# Substitutions in a minibinder against flagellar FliJ

The target, flagellar FliJ protein from Alphaproteobacteria: MAKSLHTLIRLHQHRVDEKRRELGGMLAVVSDLERQAAALEDKIIKEQCIAKSSPDLAGILYGNFAAHSILRREQFAAAIREMEEKLVIAQGEIREEYRGLKGFELTQEARDLAVSLEQSRSEQAVLDEIGMNAHLQKKIKETL

The starting binder, 67 residues long: SESDEKTVSVMEEQFRNPDPRRLGELVNLIRSGFLTREAIRELIKRAKKYDAKELKDFIKALERILA

Co-folded model of the target and the binder:
């Protein structure tokens, strides 16, 4: 009995830890993609300013840059959406594993408390018996 | 705990330009069991280093999860 409950707790703790590592990796990927998207937007602003300052030359160069930048913006947005969908699924999975783990842990805590309370009652009964026996021995010696 | 350090560091990036909606999403992830209790304490410690109004509710929410 104790083997199977401890085994279940250990298995589910391992599964929760695996899910935590997976989610951490997904968050890092999203964070990196968001940084790259922000850097692209900053570059778009800078190139717009340059184009306004030098319209003859910049008109040709900015057109090519703008076409490429629109594609890149959509690529980042699509990648972020895909990762966020995976994050929602993974969050649901870790929620279920974590609930299961907490359930097993609470059951084990209740069992451990019950065992500890029974051990304390048994120890007190032994101490009471020892005290009674010592009292009886003292009384026997006093009547002799 | 190396995995927790990396994850806490990624979440800390949100404290530089705090957005209440993004912080709320982080609280929901943490409530789902995403971080150990030790990692939550570390994240609170780091959040307190930033002087931003938006982080006050975030810190309170995490302290409530630990309670």
């Amino acid at each position: 009995m104790a083997k199977s409950l401890h085994t279940l707790i250990r298995l589910h703790q391992h599964r929760v830890d695996e899910k935590r590592r997976e989610l951490g990796g997904m968050l890092a990927v999203v964070s990196d993609l968001e940084r790259q998207a922000a850097a692209l937007e900053d570059k778009i602003i800078k190139e717009q300013c340059i184009a306004k300052s030098s319209p003859d030359l910049a008109g040709i160069l900015y057109g090519n840059f703008a076409a490429h930048s629109i594609l890149r913006r959509e690529q980042f947005a699509a990648a972020i959406r895909e990762m966020e969908e995976k994050l929602v699924i993974a969050q649901g999975e870790i929620r279920e594993e974590y609930r299961g783990l907490k359930g097993f842990e609470l059951t084990q805590e209740a069992r451990d408390l019950a065992v500890s309370l029974e051990q304390s009652r048994s120890e007190q009964a032994v101490l009471d018996e020892i005290g009674m026996n010592a009292h009886l021995q003292k009384k026997i010696k006093e009547t002799l | 705990s190396e995995s927790d350090e990396k994850t806490v560091s990624v979440m800390e990036e949100q404290f530089r330009n705090p957005d209440p909606r993004r912080l709320g999403e982080l609280v929901n992830l943490i409530r789902s069991g995403f971080l150990t209790r030790e990692a939550i304490r570390e994240l609170i410690k780091r959040a307190k280093k930033y002087d931003a109004k938006e982080l006050k509710d975030f810190i309170k929410a995490l302290e409530r999860i630990l309670a």

All structures and binding outcomes described here are computed, not measured.

The site on FliJ is helical, with a nonpolar patch (L23, G24, L27 and A28) bordered by polar and charged residues. The binder covers this patch with V10 from helix 1, L29 from helix 2 and F34 from the following loop. Around it, binder E13 and R22 form salt bridges with target R35 and E34, respectively, while hydrogen bonds reach target R20, S31, Q91 and R95.

Each design is made from, and compared with, the parent sequence, meaning the best sequence up to that point.

## E13R + L29K

Placing arginine at position 13 and lysine at 29 gives a design that is inferior by the score. In the parent sequence, E13 bonds with target S31 and R35, and L29 rests against target L27 and Q91. The variant cannot be placed reliably on FliJ. Repulsion from R35 and a charge beside nonpolar L27 are both plausible costs, but their effects cannot be separated here.

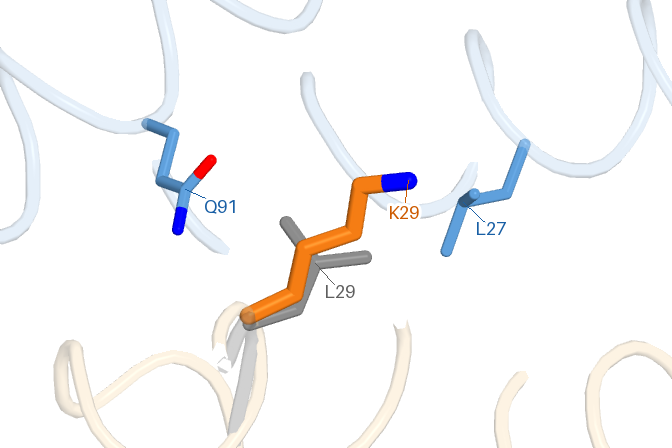
L29K laid onto the parent's pose, with the old side chain gray, the new one orange, and target L27 and Q91 blue. Dashes in these pictures mark polar contacts in a single prediction; the text follows the consensus of the predictions, so the two can differ.

## E13F

Phenylalanine at position 13 of helix 1 is predicted to weaken binding. Its ring can replace neither the glutamate's hydrogen bond to target S31 nor its salt bridge with target R35. No dependable binding arrangement emerges, suggesting that these polar contacts help position the helix.

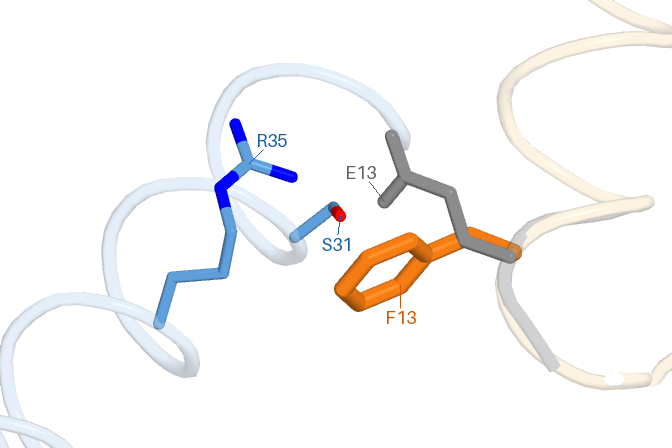
E13F on the parent's pose, beside target S31 and R35.

## L26Y

The substitution L26Y, in helix 2, is superior by the score. The leucine has no consistent contact with FliJ, whereas the tyrosine lies against target L27, so its longer reach probably extends the nonpolar interface. Binder E25 also now sits near target E84, a potentially repulsive pairing. Y26 is carried forward in the parent sequence.

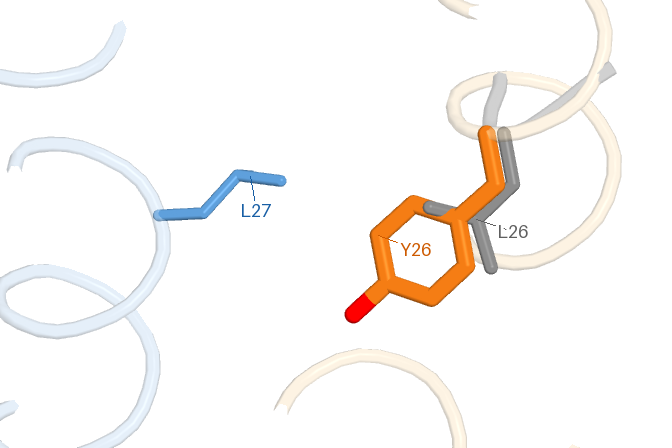
L26Y with target L27.

## F34A

Shortening loop residue F34 to alanine is predicted to weaken binding greatly. In the parent sequence, F34 covers target L23 and G24 and makes a backbone hydrogen bond to target R20. With alanine, the binder's placement becomes uncertain. A methyl group is probably too small to cover this surface, and although the backbone bond needs no particular side chain, it may rely on that packing to hold the loop in place.

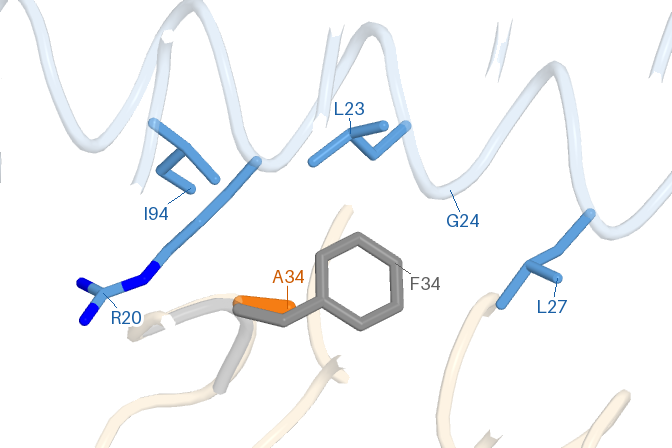
F34A on the parent's pose, among target R20, L23, G24, L27 and I94.

## S32K

With lysine replacing S32 at the end of helix 2, the design is far inferior by the score. The serine hydrogen-bonds to target Q91 and R95 and fits closely against the latter. The variant yields no trustworthy complex, but a long, positive side chain would likely disrupt those bonds and repel the arginine.

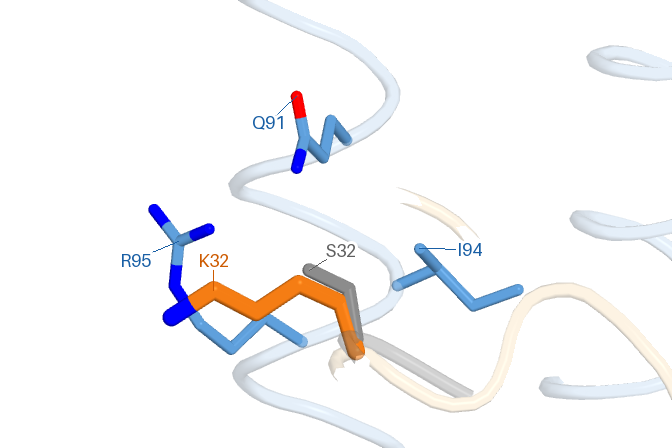
S32K on the parent's pose, near target Q91, I94 and R95.

## V10F

V10F, in helix 1, is predicted to weaken binding sharply. The valine nestles against target L27 and A28, while the variant has no well-defined position on FliJ. Both side chains are hydrophobic, so shape is the likelier problem: a ring may not fit where the helices approach closely.

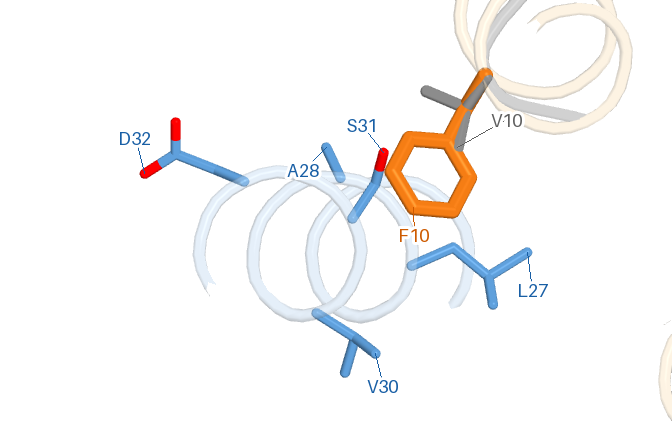
V10F on the parent's pose, facing target L27, A28 and S31.

## T36D

Aspartate at loop position 36 makes the design much inferior by the score. The threonine only grazes target R20. An acid might seem a natural partner for that arginine, yet no reliable complex is predicted. So light a contact does not explain so large a loss.

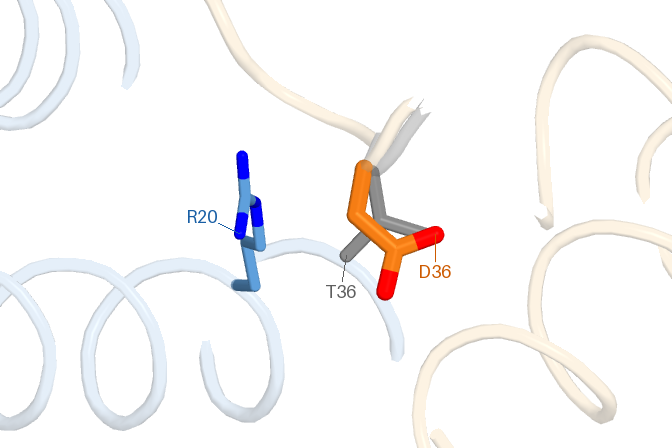
T36D on the parent's pose, with target R20.

## F34L + L55V

Together, F34L in the loop and L55V in helix 4 are predicted to strengthen binding. Binder L34 keeps the backbone hydrogen bond to target R20 and the packing against target L23, but gives up contact with target G24. Position 55 has no lasting contact with FliJ before or after.

Leucine may fit the site more comfortably, or valine may adjust the binder's own packing. The contacts do not reveal which substitution is responsible, and both enter the parent sequence.

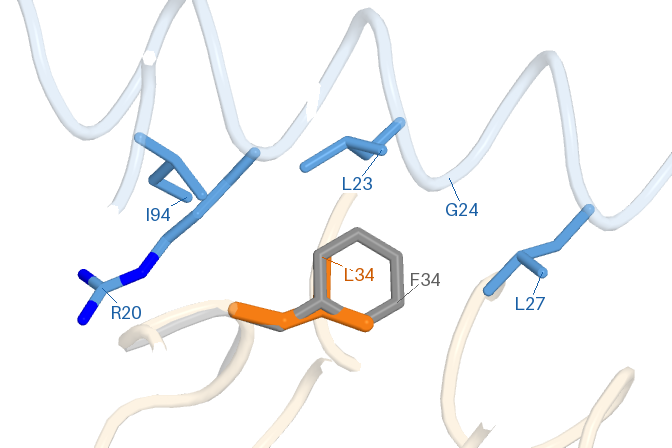
F34L with target R20, L23, G24, L27 and I94.

## R22Y

Exchanging R22 of helix 2 for tyrosine is far inferior by the score. In the current parent sequence, the arginine forms salt bridges with target E34 and E84. Neutral tyrosine cannot supply these, which may be why the variant lacks a settled position on the target.

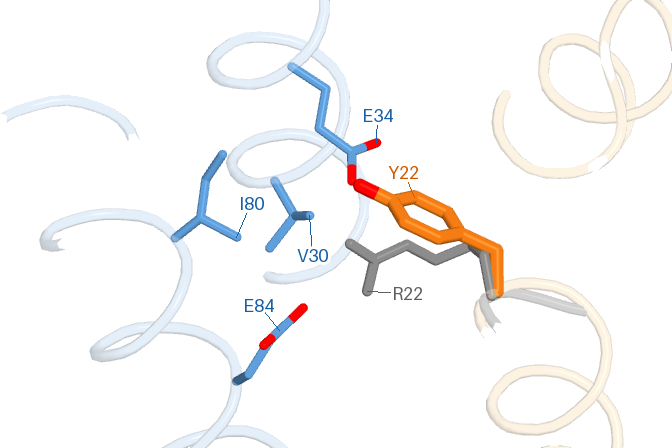
R22Y on the parent's pose, near target V30, E34, I80 and E84.

## L34K

Binding is predicted to weaken markedly when loop residue L34 becomes lysine. The leucine meets target L23 and makes the backbone bond to target R20; the lysine's contacts cannot be assigned with confidence. Its charge would probably be unwelcome between a hydrophobic side chain and an arginine.

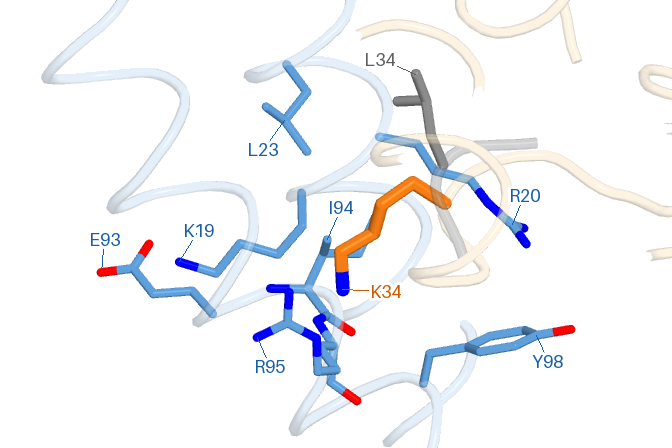
L34K on the parent's pose, with target residues including R20, L23 and I94.

## V10D

A design with aspartate at position 10 of helix 1 is greatly inferior by the score. The valine's partners, target L27 and A28, have no polar side-chain groups to compensate a carboxylate for losing its surrounding water. That cost is a likely explanation, although the variant's modelled geometry is unreliable.

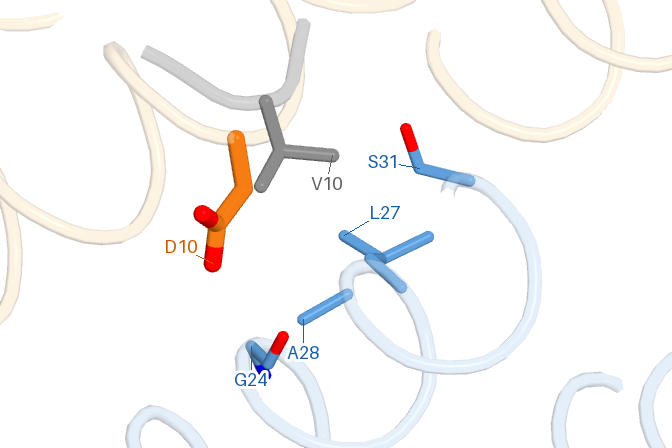
V10D with target G24, L27, A28 and S31.

## L35E + T36Y

The adjacent loop substitutions L35E + T36Y are predicted to weaken binding severely. Both original residues merely brush target R20, and the variant has no convincing bound arrangement. The loop's shape may be disturbed, but the contacts neither account for the loss nor single out either substitution.

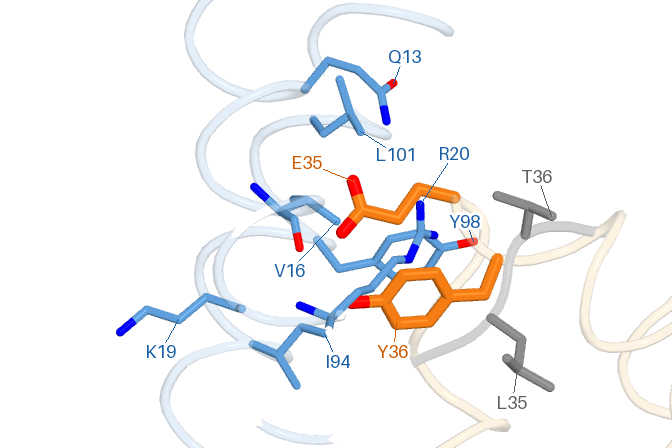
L35E + T36Y on the parent's pose, with target residues including V16, R20 and Y98.

## T7V

T7V, in helix 1, is far inferior by the score. The threonine makes only glancing contact with target G24 and L27, and the valine variant cannot be positioned with confidence. These contacts leave the result unexplained. Because the residues are similar in size, the threonine's hydroxyl may matter in a way that is not evident at the interface.

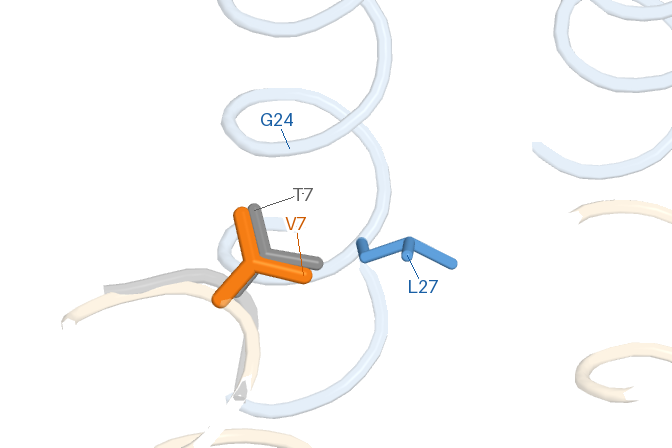
T7V on the parent's pose, beside target G24 and L27.

## L34W

Tryptophan at loop position 34 is predicted to weaken binding substantially. The leucine fits against target L23 with a backbone bond to target R20, whereas the variant's placement is doubtful. Since phenylalanine is accommodated in earlier designs, the difficulty is probably the larger double ring rather than aromatic character itself.

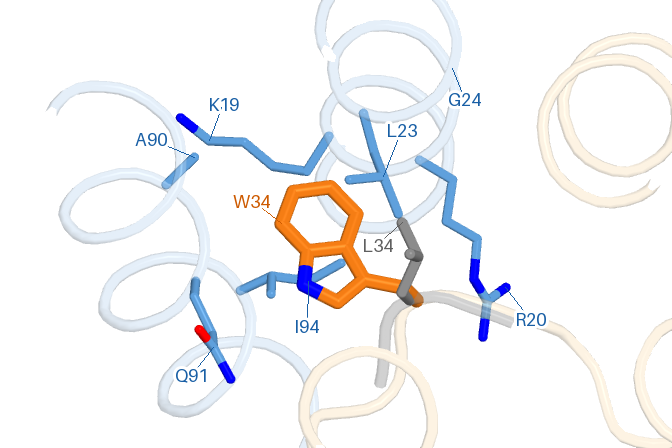
L34W with target residues including R20, L23, G24 and I94.

## L29I

Replacing L29 of helix 2 with its isomer isoleucine is inferior by the score. Both side chains touch target Q91, but the nonpolar contact shifts from target L27 to L23. Isoleucine branches closer to the backbone, and that shape seems to cover the patch less well despite its similar hydrophobicity.

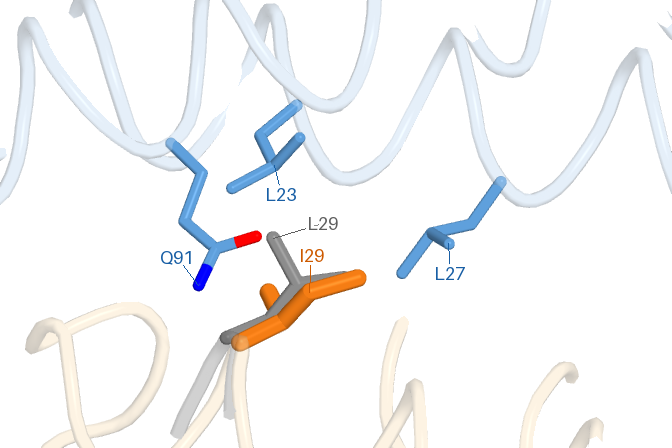
L29I with target L23, L27 and Q91.

## R22E

Reversing a charge in helix 2 with R22E is predicted to weaken binding greatly. The arginine pairs with target E34 and E84, whereas glutamate in the same place would be expected to repel both. Consistent with this, the variant finds no dependable binding position.

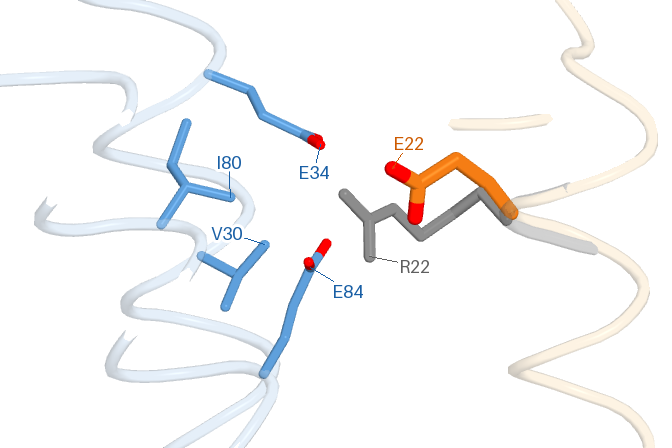
R22E on the parent's pose, facing target V30, E34, I80 and E84.

## L35Y

By the score, tyrosine at loop position 35 is much inferior to leucine. L35 has only marginal contact with target R20, too little to explain the result, and the variant's complex is uncertain. The leucine may instead support the binder's own structure around the loop.

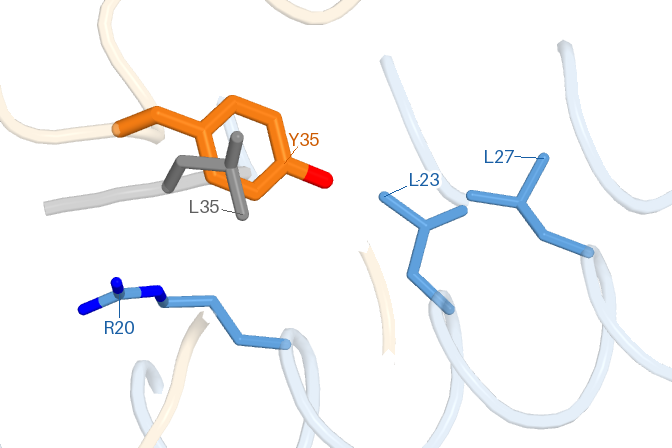
L35Y with target R20, L23 and L27.

## R22W

The helix 2 substitution R22W is predicted to weaken binding by a wide margin. Tryptophan cannot form the arginine's salt bridges with target E34 and E84, and no clear binding mode results. Taken with the tyrosine and glutamate designs, this suggests that bulk cannot stand in for positive charge here.

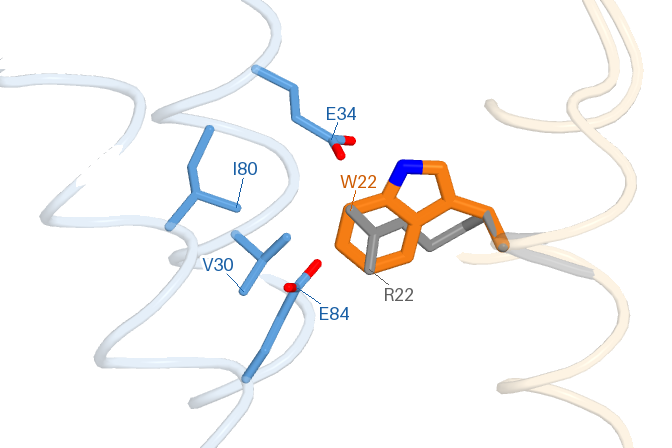
R22W on the parent's pose, among target V30, E34, I80 and E84.

## E25Q

Glutamine in place of E25, in helix 2, is superior by the score. The glutamate lies close to target E84, which is also negative. Glutamine is about the same size but neutral, and it lightly touches target L87. Relief of repulsion is a likelier source of the gain than this faint contact. Q25 is retained.

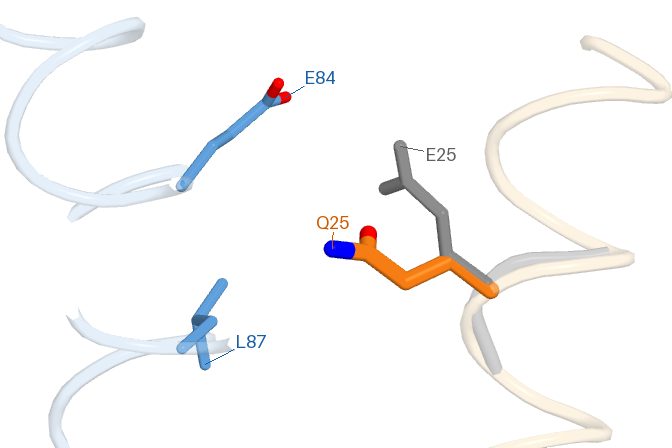
E25Q with target E84 and L87.

## What FliJ wants from a binder

The best design overall carries E25Q + L26Y + F34L + L55V: SESDEKTVSVMEEQFRNPDPRRLGQYVNLIRSGLLTREAIRELIKRAKKYDAKEVKDFIKALERILA

It is far superior to the starting binder by the score, and its interface is predicted with confidence.

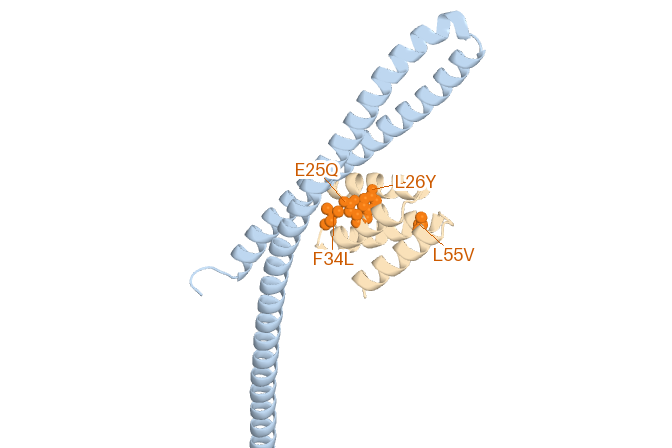
The final complex, with the target pale blue, the binder pale orange and side chains that differ from the start as orange spheres.

The predictions favor closely fitted hydrophobic side chains over target L23, L27 and A28. On the binder, that means compact valine at 10, tyrosine at 26, leucine rather than isoleucine at 29, and leucine at 34, where phenylalanine is also accommodated. They disfavor a ring or an acid at 10, and a very small, very large or positive side chain at 34.

Around this patch, they favor complementary polar groups: an acid at binder position 13 for target S31 and R35, arginine at 22 for target E34 and E84, and a small hydrogen-bonding serine at 32 for target Q91 and R95. Like charges across the interface are best avoided, as the preference for neutral Q25 near target E84 suggests.

The best modelled complex also preserves backbone hydrogen bonds from binder N28 to target Q91 and from binder G33 and L34 to target R20. Finally, the predictions favor keeping binder T7, L35 and T36. These residues hardly meet FliJ, yet every design that alters them is far inferior by the score, so light contact does not mean that a position is free to vary.